User: The target is an anti-sigma factor antagonist from Cyanophyceae.

Target sequence: MSVVVSTFQPMVIQPPETLDVSTAPVFQADLMAAIAASSADIWVDMAEVTSLDSAGLMALVTGLTRAQSLNREFYLCNVSSSARIVFELTQLDRIFAFKEESLPAKPLAA

Starting minibinder: MISKEEKKELEEARKFLIDLIDASKEYQKEYPDDEEMVSDFKRFEELFSKRLEQVEKILKEDE

Advisor: All structures and effects of sequence changes described here come from computational prediction, not from measurement.

User: What do Y27->E and Y31->H do in the binder?

Advisor: They are predicted to be tolerated, and the start remains the running best. Both tyrosines lose hydrogen bonds to target Q28, and E27 only grazes target M58, where Y27 packed. Those hydrogen bonds appear dispensable here.

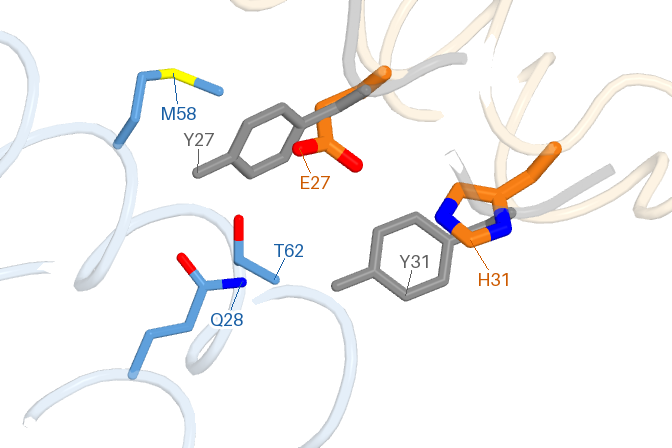
Y27->E and Y31->H near target Q28, M58 and T62, with old side chains gray, new ones orange and target residues blue. Dashes in these pictures mark polar contacts in a single prediction; a bond that most other predictions lack is treated as absent in the text.

User: How about A23->V with R51->K?

Advisor: This mutant is predicted to be damaging and is dropped. V23 meets target M58 as alanine did. In the second helix, K51 still touches target Q91 but loses arginine's packing on T90 and hydrogen bond to the L89 backbone. Either that loss or valine's bulk could be responsible.

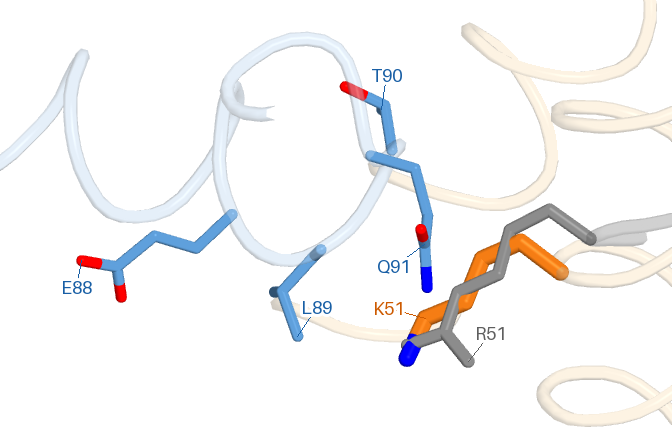
R51->K beside target E88, L89, T90 and Q91.

User: And A23->T, F41->W and R51->K?

Advisor: The trio is predicted to be severely damaging, with no reliable placement of the binder. A23 and F41 both rest against target M58, so enlarging both may crowd it, but there are no trustworthy new contacts to check.

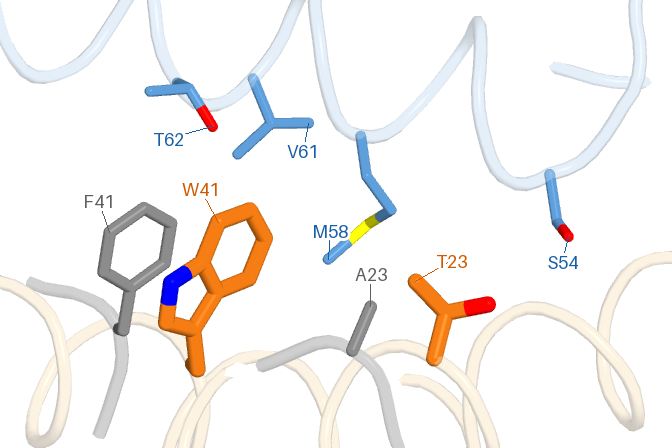
F41->W and A23->T with target S54, M58, V61 and T62.

User: What about L10->I, A13->I and D40->E?

Advisor: They are predicted to be tolerated, but are not kept. In the first helix, I13 extends alanine's contact with target L89 to V86 and T90, while I10 loses a faint touch on L89. E40 packs on target T65 as before. The extra contact brings no net gain.

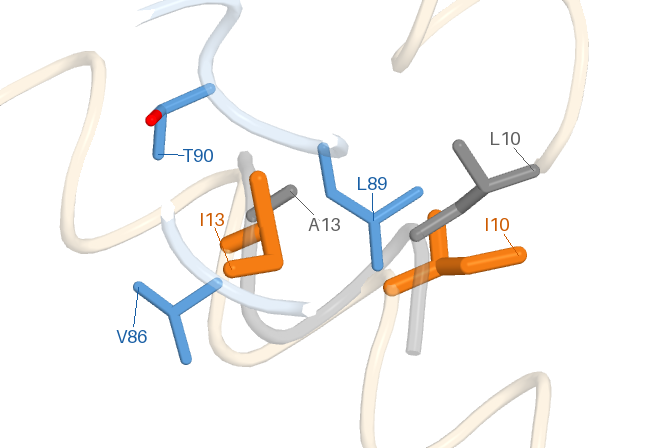
A13->I and L10->I near target V86, L89 and T90.

User: What happens with D19->G and E36->Y?

Advisor: The pair is predicted to be advantageous and becomes the running best. G19 gives up aspartate's hydrogen bond and packing with target S54. Y36 brushes target T65 as well as S69, and binder F48 gains target I95. Removing an acid near target D53 may ease repulsion, though neither change is tested alone.

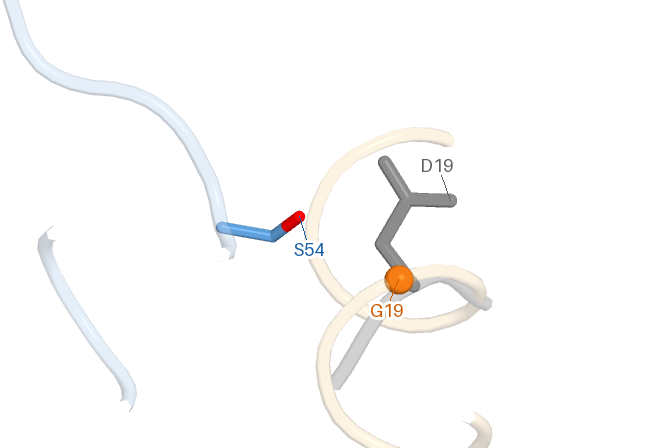
D19->G beside target S54.

User: On that design, what do E9->Q, L17->T and Y36->S do?

Advisor: They are predicted to be damaging, so the running best stands. Q9 loses packing on target I85, T17 hardly reaches target T90, and S36 only skims target S69. The smaller, polar side chains at 17 and 36 may cover the target less well.

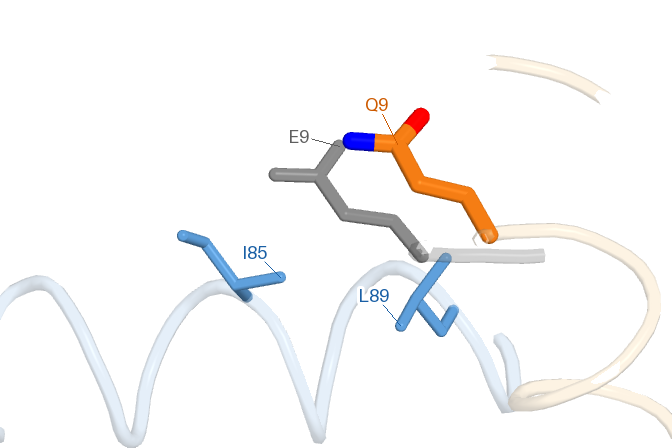
E9->Q near target I85 and L89.

User: How do F16->Y and Y31->F fare?

Advisor: Both together are predicted to be tolerated, without being adopted. Y16 retains packing on target D53, L57 and V86, and trades packing on L52 and S54 for a hydrogen bond to the L52 backbone. Loop position 31 stays marginal, with or without its hydroxyl.

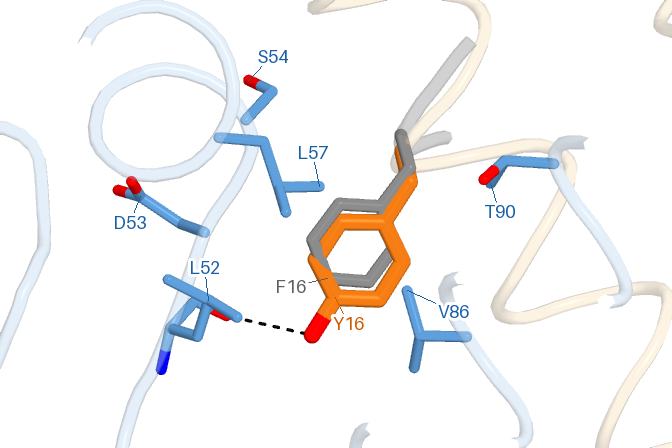
F16->Y among target L52, D53, S54, L57, V86 and T90.

User: What about E9->V with L20->W?

Advisor: Here the result is predicted to be severely damaging. V9 shifts from target I85 to L89. L20 nestles against target S54, L57 and M58, whereas W20 packs on V61 instead, and binder Y27 and F41 both lose M58. Tryptophan is probably too large for this central site.

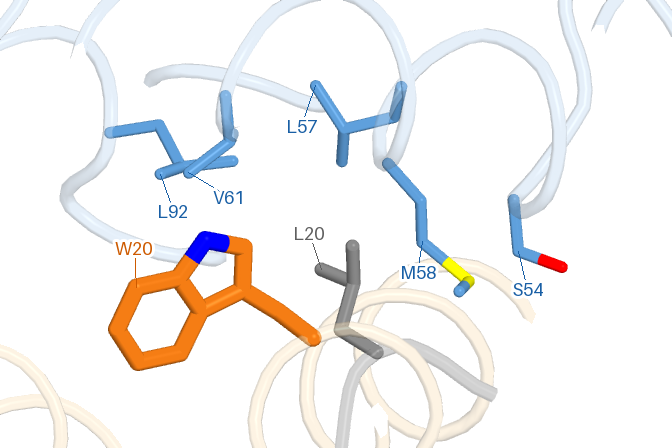
L20->W among target S54, L57, M58, V61 and L92.

User: And L10->M with Y31->F?

Advisor: This mutant is predicted to be tolerated, leaving the running best unchanged. M10 grazes target L89 as leucine did, and F31 retains only a light touch on target T62. Both positions seem peripheral.

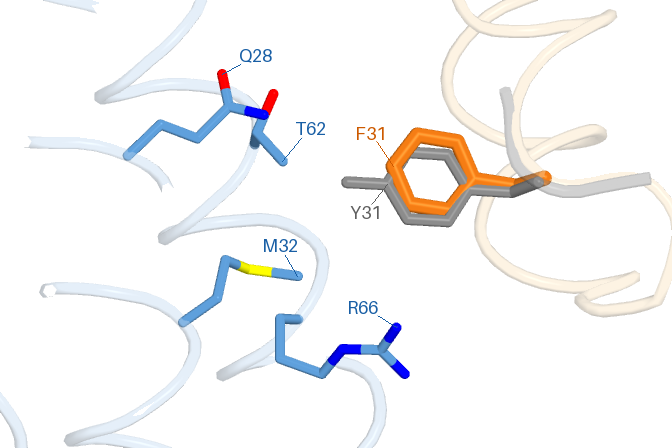
Y31->F near target Q28, M32, T62 and R66.

User: What follows from F16->H and Y36->N?

Advisor: These are predicted to be tolerated, though not carried forward. The smaller H16 ring lets go of target L52 and S54 but keeps D53, L57 and V86. N36 loses tyrosine's faint contacts, suggesting they matter little here.

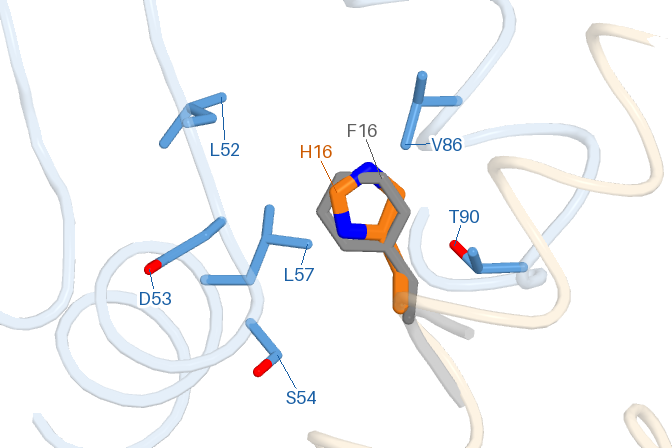
F16->H with target L52, D53, S54, L57, V86 and T90.

User: How about A23->S, F44->Y and R51->N?

Advisor: The combination is predicted to be damaging, despite new hydrogen bonds from Y44 to target T65 and from N51 to the target T90 backbone. S23 still meets target M58, and Y44 still packs on target V61 and I95. Burying hydroxyls beside these nonpolar residues may cost more than the bonds repay.

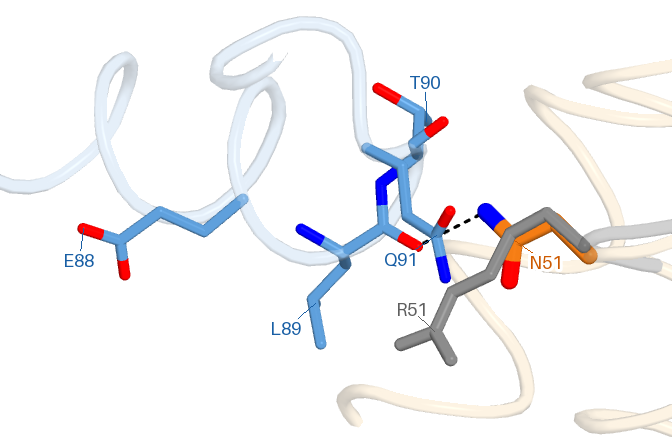
R51->N beside target E88, L89, T90 and Q91.

User: What do E53->A and Q54->E do?

Advisor: They are predicted to be tolerated and are left behind. Binder position 53 has no lasting target contact either way, and position 54 merely brushes target Q91, so their charges probably matter little.

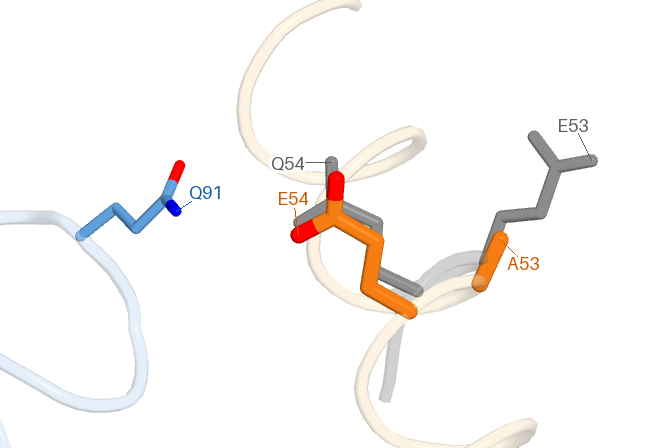
Q54->E and E53->A near target Q91.

User: And E12->L with L47->F?

Advisor: This pair is predicted to be advantageous, giving a new running best. L12, like the glutamate, makes no stable contact. F47 keeps leucine's packing on target I95 and adds Q91, so the broader ring is the likelier contributor. Binder L20 also gains target T90, and D40 hydrogen-bonds to target T65.

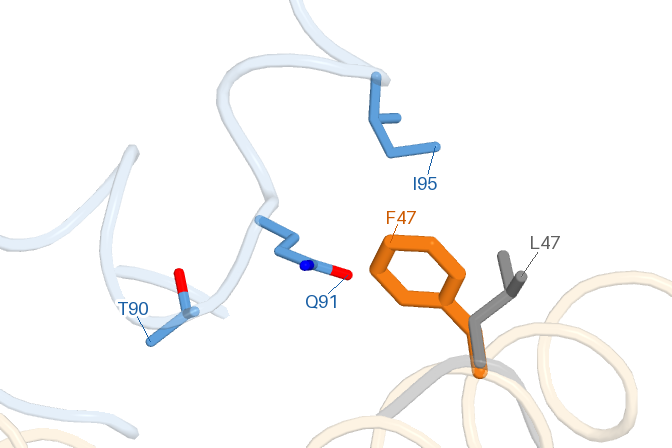
L47->F against target T90, Q91 and I95.

User: From there, what about M1->N, F16->L and R51->N?

Advisor: Together they are predicted to be advantageous and join the running best. Position 1 stays off the target. L16 packs on target D53 and T90, giving up L52, S54, L57 and V86, while binder L12 now reaches target L89. N51 moves the backbone hydrogen bond from target L89 to T90 and keeps Q91. The contacts do not clearly explain the gain.

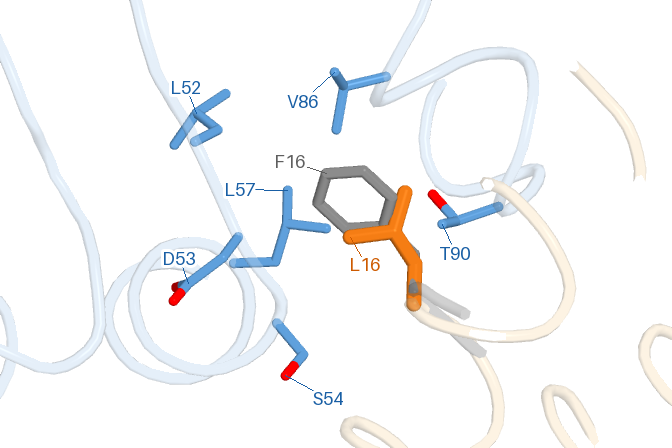
F16->L among target L52, D53, S54, L57, V86 and T90.

User: What happens with L17->D, Y27->W and F44->A?

Advisor: They are predicted to be severely damaging, and no dependable binding arrangement emerges. Plausibly, D17 puts charge where leucine covered target T90, and A44 uncovers target V61 and I95. W27 also adds bulk near target Q28 and M58, so the blame cannot be divided.

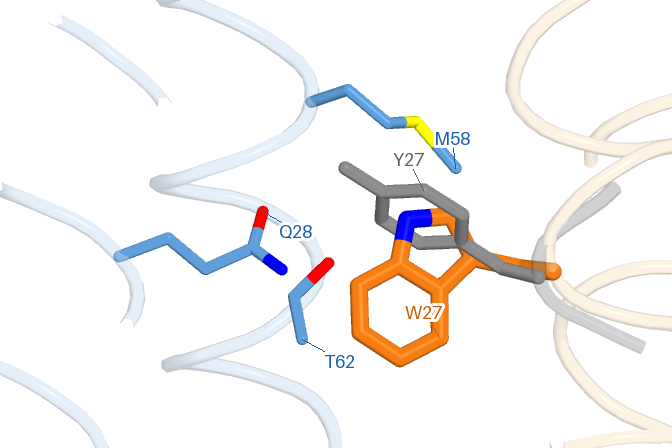
Y27->W near target Q28, M58 and T62.

User: How do L16->R, F41->Y and F48->V fare?

Advisor: This set is predicted to be severely damaging. R16 hydrogen-bonds to the target L52 backbone but brings charge against nonpolar L57 and V86. Y41 keeps target M58 while swapping T62 for T65, and V48 no longer reaches target L92. Buried charge and lost packing may both contribute.

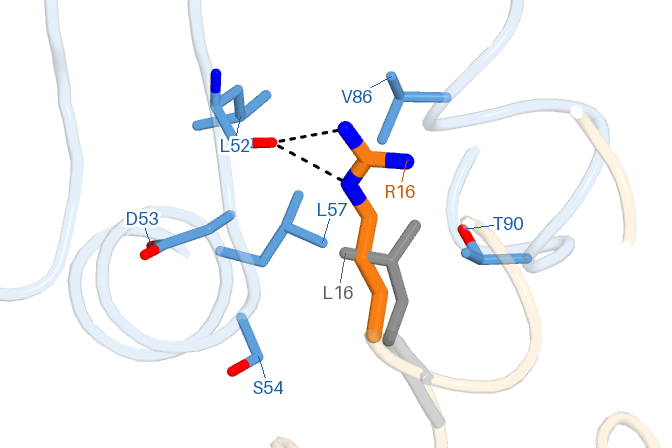
L16->R with target L52, D53, S54, L57, V86 and T90.

User: What about A13->L, L16->Y and Y36->F?

Advisor: The mutant is predicted to be damaging. L13 adds target T90, Y16 packs widely and hydrogen-bonds to target L52 and S54, and F36 loses target Q68. Meanwhile, binder L17 loses target T90 and F47 loses target I95. Since tyrosine at 16 was tolerated earlier, the combined bulk at 13 and 16 may be displacing other contacts.

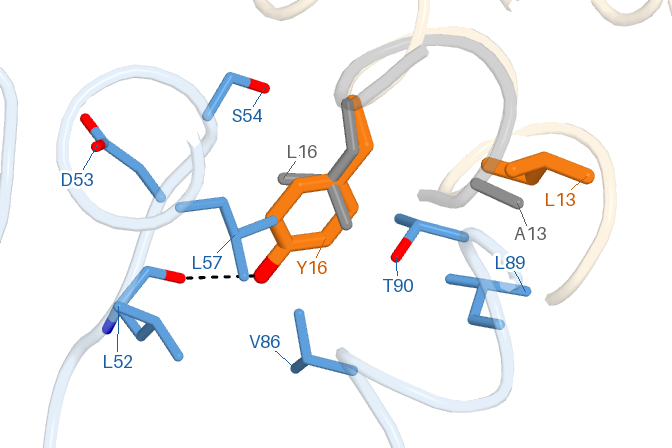
L16->Y and A13->L around target D53, L57, V86, L89 and T90.

User: And L16->K with F41->Q?

Advisor: These are predicted to be severely damaging. K16 replaces leucine's packing with hydrogen bonds to target L52 and S54. Q41 hydrogen-bonds to target T62 but abandons M58, and binder Y27 loses target Q28 and M58. Polar bonds appear to be a poor substitute for this hydrophobic packing.

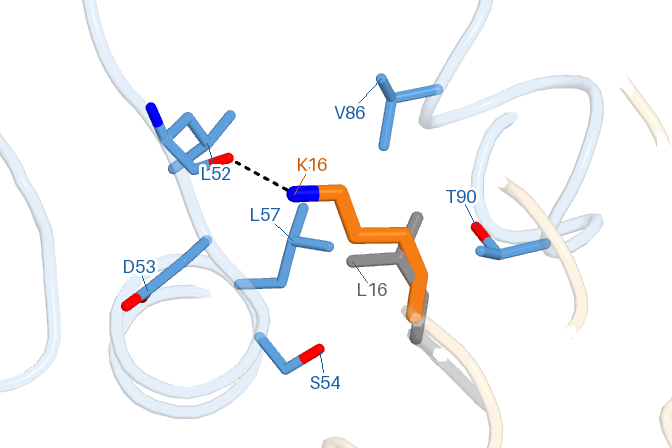
L16->K among target L52, D53, S54, L57, V86 and T90.

User: Which design is best overall?

Advisor: The one carrying M1->N, E12->L, F16->L, D19->G, E36->Y, L47->F and R51->N. It is predicted to be far better than the start, with a confidently modelled interface.

Final sequence: NISKEEKKELELARKLLIGLIDASKEYQKEYPDDEYMVSDFKRFEEFFSKNLEQVEKILKEDE

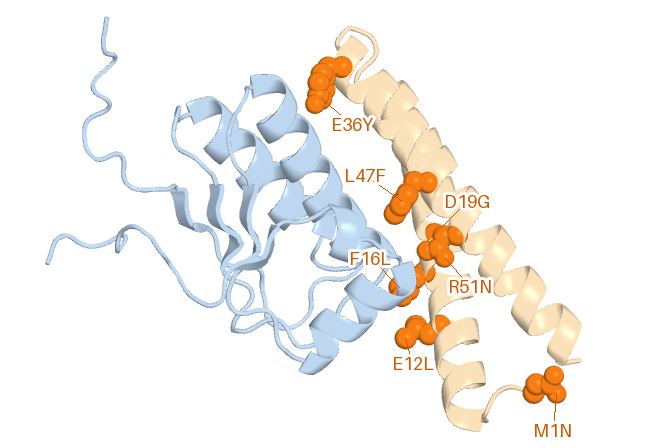
The final complex, with the target pale blue, the binder pale orange and side chains that differ from the start as orange spheres.

User: What does this target want from a binder?

Advisor: The predictions favor a hydrophobic face spanning both binder helices. In the first, leucines at 17 and 20 cover target T90, with L20 also meeting L57 and M58, beside a small alanine at 23. Position 16 accepts leucine or an aromatic ring. In the second, phenylalanines at 41, 44, 47 and 48 cover target M58, V61, T62, Q91, L92 and I95.

At the edges, the favored design has a short amide at 51 bonding to the target T90 backbone, D40 bonding to target T65, and D34 forming a salt bridge with target R66. Binder positions 10, 31, 53 and 54 look permissive.

The predictions disfavor tryptophan at 20, positive charge at 16, replacing A23, and making the core phenylalanines smaller or more polar, although each was seen only alongside other changes. Extra hydrogen bonds do not appear to compensate for disturbed packing.